The target was a bacterial DUF1993 domain-containing protein.

Target sequence: MRYTTSSIAYAAIDQMFKGLTLSLDKAAAHAKASGVDETVYTSWRLAPDMFTMARQVQIACDIAVRGLTRLSGAEPPSFPDTEKTFAELKERIAMAQAHVKSLDVAKIDADPDADITVPMRDTTMTFKRHQFLAHFILPNVYFHVTAAYLNLRNAGVPLGKGDFLARS

Starting antibody Fv, numbered sequentially along each chain: VH: EVQLLESGGGLVQPGGSLRLSCAASGFTISSNAMYWVRQAPGKGLEWVSSIYGLKGKTYYADSVKGRFTISRDNSKNTLYLQMNSLRAEDTAVYYCARLVKDEYGTYFAYWGQGTLVTVSS VL: DIQMTQSPSSLSASVGDRVTITCRASQSVFDRLNWYQQKPGKAPKLLIYAANNLQSGVPSRFSGSGSGTDFTLTISSLQPEDFATYYCQQVDSAPYTFGQGTKLEIK

Structure prediction before any mutation:
Amino acid sequence: MRYTTSSIAYAAIDQMFKGLTLSLDKAAAHAKASGVDETVYTSWRLAPDMFTMARQVQIACDIAVRGLTRLSGAEPPSFPDTEKTFAELKERIAMAQAHVKSLDVAKIDADPDADITVPMRDTTMTFKRHQFLAHFILPNVYFHVTAAYLNLRNAGVPLGKGDFLARS
Amino acid sequence: EVQLLESGGGLVQPGGSLRLSCAASGFTISSNAMYWVRQAPGKGLEWVSSIYGLKGKTYYADSVKGRFTISRDNSKNTLYLQMNSLRAEDTAVYYCARLVKDEYGTYFAYWGQGTLVTVSS
Amino acid sequence: DIQMTQSPSSLSASVGDRVTITCRASQSVFDRLNWYQQKPGKAPKLLIYAANNLQSGVPSRFSGSGSGTDFTLTISSLQPEDFATYYCQQVDSAPYTFGQGTKLEIK
């Protein structure tokens, strides 16, 4: 494997989204076995002012899609937050993966040391293109996938690090 | 520049059908979440239907589910709403709108001018 | 679905008045609330997004505040062009729902 922006991004995002999908599968099985409505889990939050489990999944997908689409120079899609069930969240992950895979890899990998300017709330931030991946996209994907995992684990789903890392 | 232009509104009897169109320019509809929002005379805004994603996943309000069909023609950059089994309560101005979702928020910054549908015997 | 309730349904005010319109969500939407202005025969126009962020080109007399379930739109000194209907909209969870509207009329 060559260490390019796209090769690192796709490998990391594929692992995280596979692990997330496996965790959602275990959560669905746990909800069914316990006779608990799925929305108890998908609306779970670790604190009243923290995002729900479903929102953590949605944000992880959005960061991967928007970030890689910006590196490709294309216009990112706007996906509404419609998901309330585990099956719907898995569909959201699949849509994000399909969009990312549709991007022009050559454009993502072009000029890894060139600047990319990303709008923030009241300012802009400038990254080297490979640093935009390493210091913004991937840390945020990891954060929100971990938060979704922790929501499910805290709600009682029997998850372990092997599920998070997609080691199976 | 982004523009959305609705057409196809008119007078129709209860139980009839009508097809609305929304021609888009300045952006690609297949890369965006697109919406139909309606407003009955003297009433507020009500979401009707949306379509998004590479495969065009569709969503409907309960009040129109089974009667209305949202679709898009990516080659013409045009959004459609097929309305069947129309009822008097479907009388409204129908807007097409484009969702914007960025780092700052989610909002509808782009709207068409609307097209009036009147369902009356 | 998250229900949005605006108050008042209508009000009359004079040019120069300070006007306050409220919006209550049936559950927390955090800061994911927008305000729109609509004049007769026109499409809605975005004023405020993410509870308190002014859209480009919107006059500074408009401001938004609140979080969670309770939100406020304030017009600090009413102008003739501000007589319109105002809508809140939550964008926390689809379907993204609107309040019923507040009609602001000239006194």

All structures and binding outcomes described here were computed, and none was measured.

The first design made two replacements in CDR-H1, VH S31N and N32H. The serine had lightly brushed target P76, P77 and S78, and the asparagine target E75. Predicted binding was essentially unchanged, so the starting antibody remained the parent sequence. Both new residues hydrogen-bonded to target E75, and VH N31 made a backbone hydrogen bond with target S78. However, VH R98 lost its salt bridge to E75, which may have cancelled the gains.

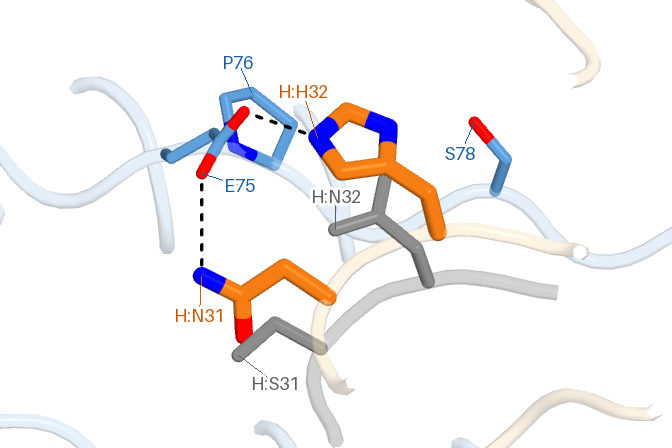
VH S31N and N32H beside target E75, P76 and S78, with old side chains in gray, new ones in orange and target residues in blue. These views use one predicted model apiece and draw its polar contacts as dashes; only those that persist from model to model count as bonds in the text.

The second design, VH G53S, replaced a CDR-H2 glycine that grazed target F79. It was predicted to weaken binding greatly and was discarded. No reliable pose emerged, but the loop may have needed glycine's small size or backbone freedom.

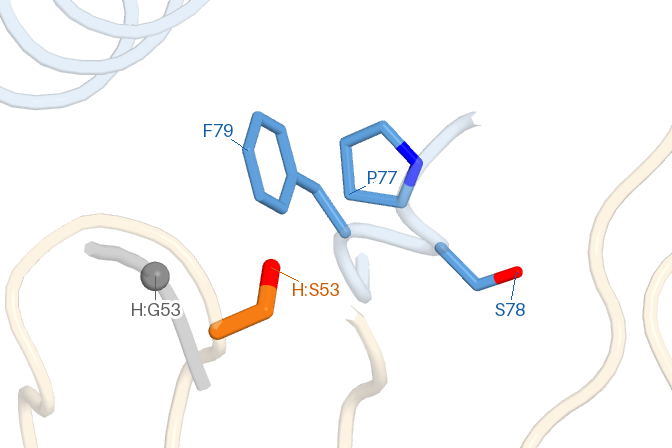
VH G53S, laid onto the parent sequence's pose, near target P77, S78 and F79.

The third design paired VH S31N, at the fringe of target P76 to S78, with VH K55N, whose lysine had no steady target contact. The modelled interaction got weaker, and neither was kept. VH N31 again bonded to the backbone of target S78 and VH N55 rested against target M95, while VH K101 lost its packing on S78. These shifts did not clearly explain the decline.

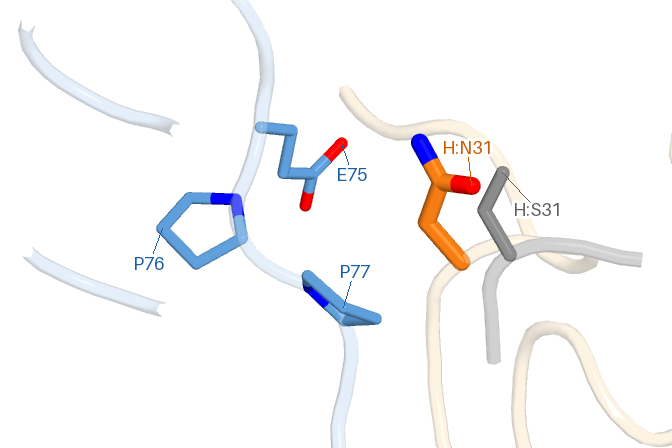
VH S31N beside target E75, P76 and P77.

The fourth design, VL N52S, altered a CDR-L2 residue that only just reached target R121. It was predicted to be harmless but brought no advantage, so the parent sequence stood. Serine made equally little contact, suggesting that little depended on this peripheral side chain.

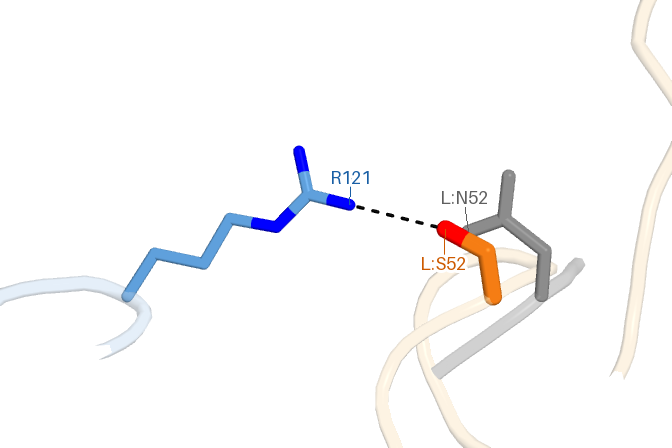
VL N52S near target R121.

The fifth design combined VH E103Y in CDR-H3 with VL F30E in CDR-L1. The glutamate had lain against target R66, and the phenylalanine against target R45 and F51. The pair was predicted to diminish binding and was dropped. VL E30 formed salt bridges with target R45 and R55, but VH Y103 merely skimmed target I63, and VH Y104 lost its hydrogen bonds to the backbone of target M120 and R121. The new charge pairs apparently did not repay the lost packing and hydrogen bonds.

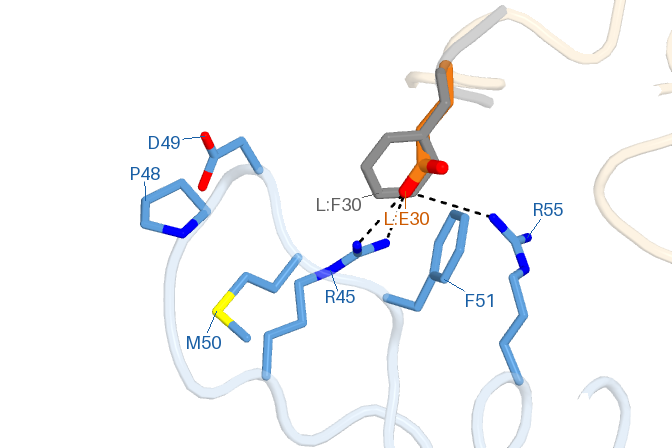
VL F30E among target R45, F51 and R55.

The sixth design introduced VH V100S in CDR-H3, where valine had made glancing contact with target S78. The modelled interaction stayed about as strong, and the parent sequence was retained. Serine also hardly touched S78, whose packing partner shifted from VH K101 to VH L99. VH Y104 lost the same hydrogen bonds as in the fifth design, so their loss alone probably did not explain that earlier decline.

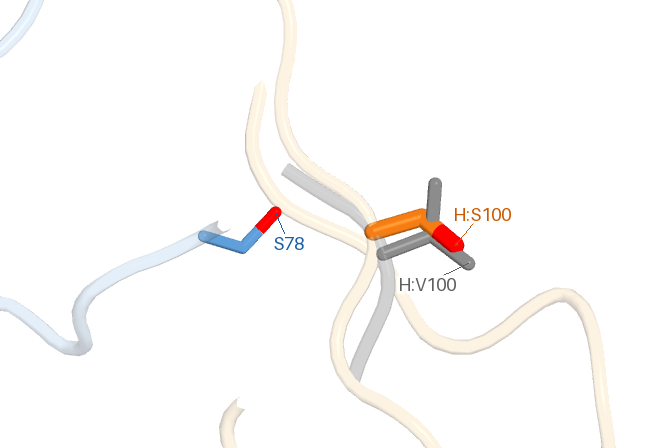
VH V100S next to target S78.

The seventh design joined VH Y52N to VL F30Y. The CDR-H2 tyrosine had packed against target F79, P80 and M95 and hydrogen-bonded to T82, while the phenylalanine had contacted target R45 and F51. This design was expected to be a much weaker binder and was rejected. It gave no dependable pose. Losing the broad ring of VH Y52 was a plausible cause, although neither replacement was tested alone.

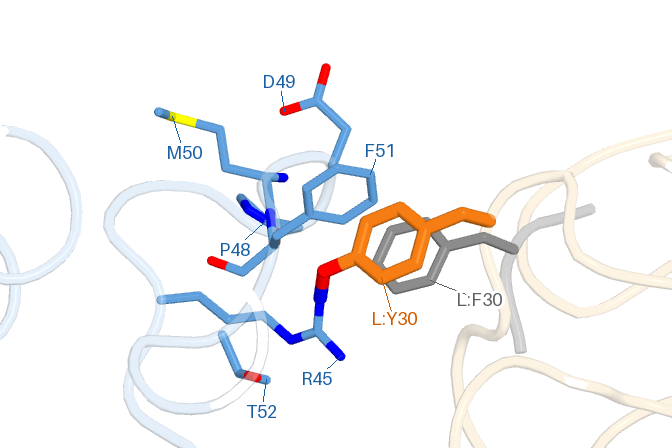
VL F30Y with target R45, D49 and F51.

The eighth design carried VH L99I, at a CDR-H3 leucine resting on target P80, and VL F30L, at the ring touching target R45 and F51. Together they were predicted to be harmful, and both were set aside. The pose was uncertain. Since both residues stayed hydrophobic, shape may have mattered: isoleucine branches closer to the backbone, and leucine lacks a flat aromatic face.

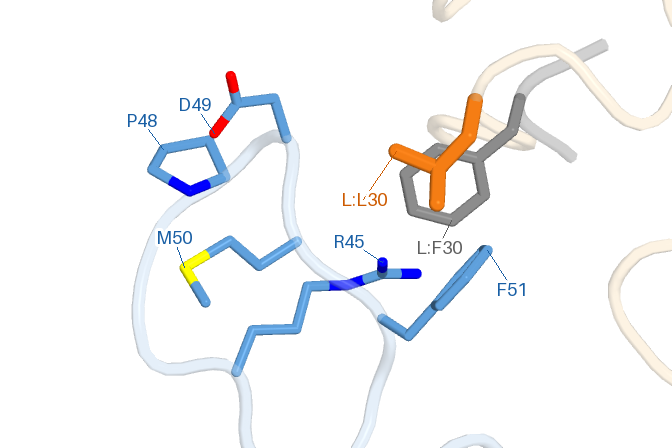
VL F30L with target R45, D49 and F51.

The ninth design made VH Y35D in CDR-H1 and VL D92S in CDR-L3, whose original residues had scarcely touched target P80 and D81, respectively. It was predicted to strengthen binding and became the parent sequence. Neither new residue engaged the target appreciably. Elsewhere, VL D31 gained a salt bridge to target R121, VH K57 met target M95, VH A33 shifted from target P80 to S78, and VH R98 lost its bridge to target E75. The benefit therefore seemed indirect.

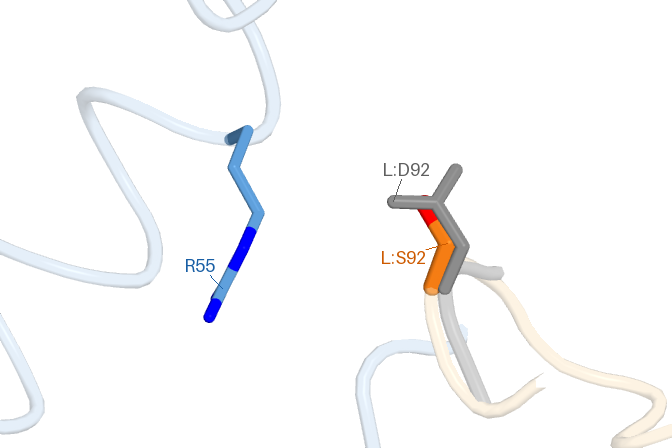
VL D92S near target R55.

The tenth design, VH L99F, replaced the leucine that lay on target P80 and made a backbone hydrogen bond to target S78. This was predicted to boost binding and was carried forward. Phenylalanine packed against both S78 and P80, although VH A33 and K101 gave up packing on S78, and VL F30 on target M50. The larger, flatter side chain probably covered this target loop better.

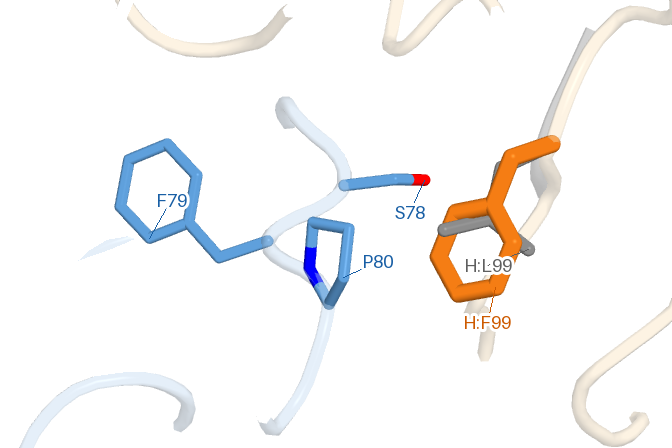
VH L99F against target S78, F79 and P80.

The eleventh design made the reversions VH D35Y and VL S92D, at positions then without steady target contact. The modelled interaction got weaker, leaving the parent sequence in place. VH Y35 packed on target P80, and VL D92 made a salt bridge and a backbone hydrogen bond to target R55. Meanwhile, VH K57 left target M95 and VL A94 lost a backbone hydrogen bond to target K84. Those losses may have outweighed the direct gains.

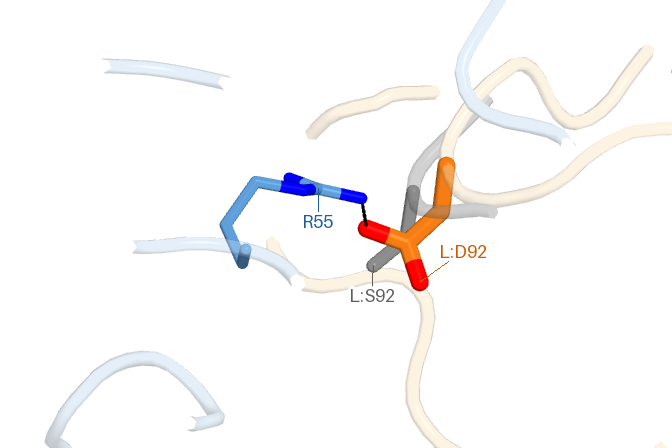
VL S92D near target R55.

The twelfth design, VH F99Y, added a hydroxyl to the ring covering target S78 and P80. It was predicted to weaken binding, so phenylalanine stayed. Tyrosine kept the same partners, and the contacts did not explain the result. One possibility was the cost of partly burying a polar group.

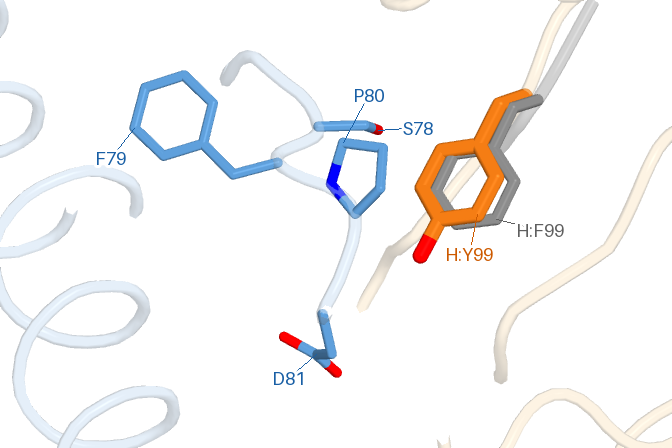
VH F99Y beside the target loop from S78 to D81.

The thirteenth design combined VH A33T with VL Y96I. The alanine had touched target P80, and the CDR-L3 tyrosine had hydrogen-bonded to the backbone of target D81. The pair was predicted to be harmless, though no better, and was not adopted. Threonine kept the P80 contact and bonded to the backbone of target S78, whereas isoleucine made no steady contact. Gain and loss may have balanced.

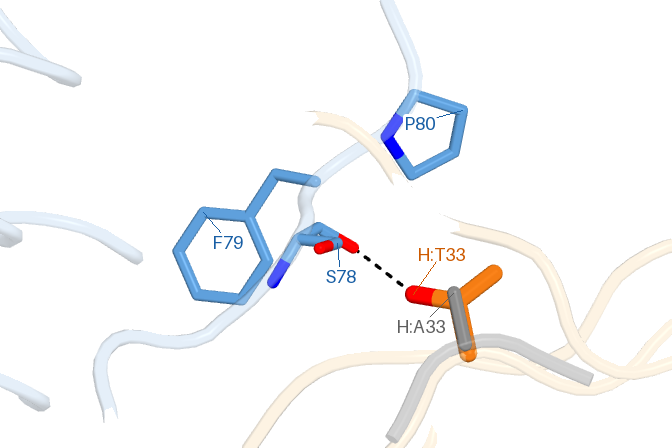
VH A33T beside target S78, F79 and P80.

The fourteenth design introduced VH E103L and VL Y96L. In the parent sequence, the glutamate formed salt bridges with target R66 and R70 and packed against P119 and M120, while the tyrosine bonded to the backbone of target D81. The replacements were predicted to diminish binding sharply and were discarded. No trustworthy pose was obtained. Because the tyrosine had been dispensable in the thirteenth design, removing the charge that faced the arginines was the likelier cause.

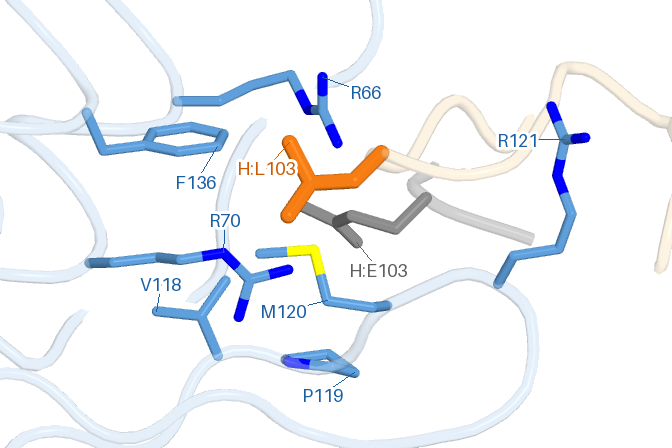
VH E103L among target R66, R70, P119 and M120.

The fifteenth design paired VH F99E, at the ring on target S78 and P80, with VL P95L, at a proline lacking steady target contact. The modelled interaction got far weaker, and the design was dropped. Without a reliable pose, the cause remained open: glutamate may have put a charge in a packing site, or losing proline may have reshaped CDR-L3.

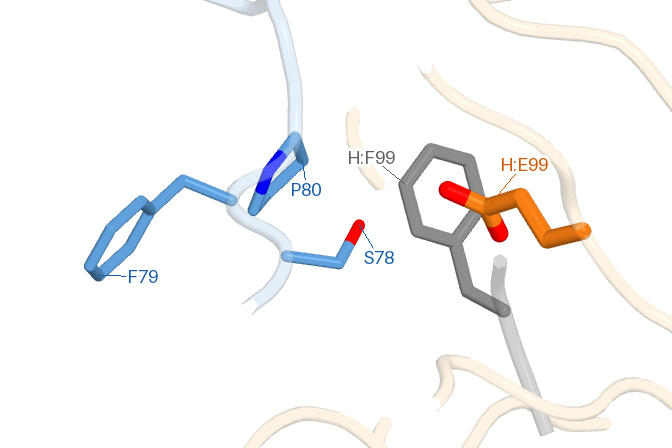
VH F99E near target S78, F79 and P80.

The sixteenth design combined VH N32H with VL S92D, replacing residues that made no steady target contact. It was expected to be a stronger binder and became the parent sequence. Histidine stayed clear of the target, while VL D92 again made a salt bridge and a backbone hydrogen bond to target R55. That pairing plausibly helped, which would point to VH D35Y as the liability in the eleventh design, although none of these replacements was isolated.

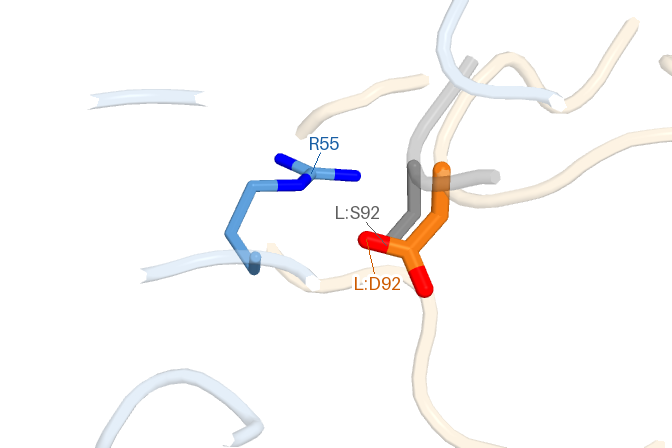
VL S92D beside target R55.

This design was the best overall and was predicted to bind far more strongly than the starting antibody, with a confidently modelled interface. It carried VH N32H, Y35D and L99F, while VL had returned to its original sequence.

Final sequence: VH: EVQLLESGGGLVQPGGSLRLSCAASGFTISSHAMDWVRQAPGKGLEWVSSIYGLKGKTYYADSVKGRFTISRDNSKNTLYLQMNSLRAEDTAVYYCARFVKDEYGTYFAYWGQGTLVTVSS VL: DIQMTQSPSSLSASVGDRVTITCRASQSVFDRLNWYQQKPGKAPKLLIYAANNLQSGVPSRFSGSGSGTDFTLTISSLQPEDFATYYCQQVDSAPYTFGQGTKLEIK

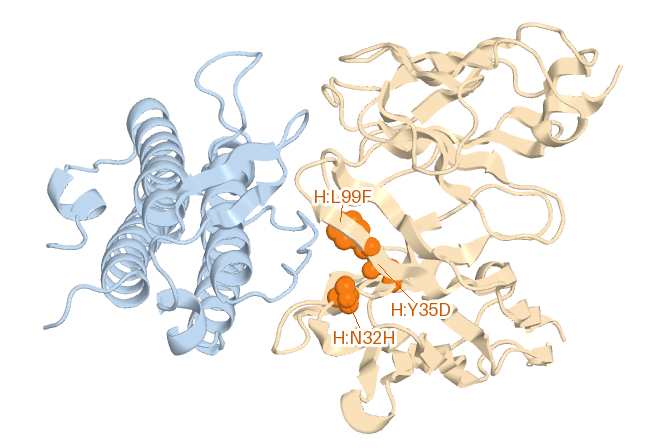
The final complex, with the target in pale blue, the antibody in pale orange and side chains differing from the start as orange spheres.

Taken together, the predictions favored aromatic packing on the target loop from S78 to T82, flanked by complementary charges. The clearest preference was for phenylalanine at VH 99, over both leucine and tyrosine. VH Y52 covered the same loop and target M95, and glycine was strongly preferred to serine at VH 53. Acidic side chains met the target's arginines: VH E103 at R66 and R70, VL D92 at R55, and VL D31 at R121. VH K101 paired with target D62 and D81, and VH K57 with target E91, although neither lysine was varied. Aspartate appeared preferable to tyrosine at VH 35, despite making no steady contact.

The predictions disfavored designs that removed the VH Y52 ring or the VH E103 charge, put glutamate or isoleucine at VH 99, or replaced VL F30 or P95. Each of those warnings came from paired replacements, so they were less certain than the case against serine at VH 53 or tyrosine at VH 99.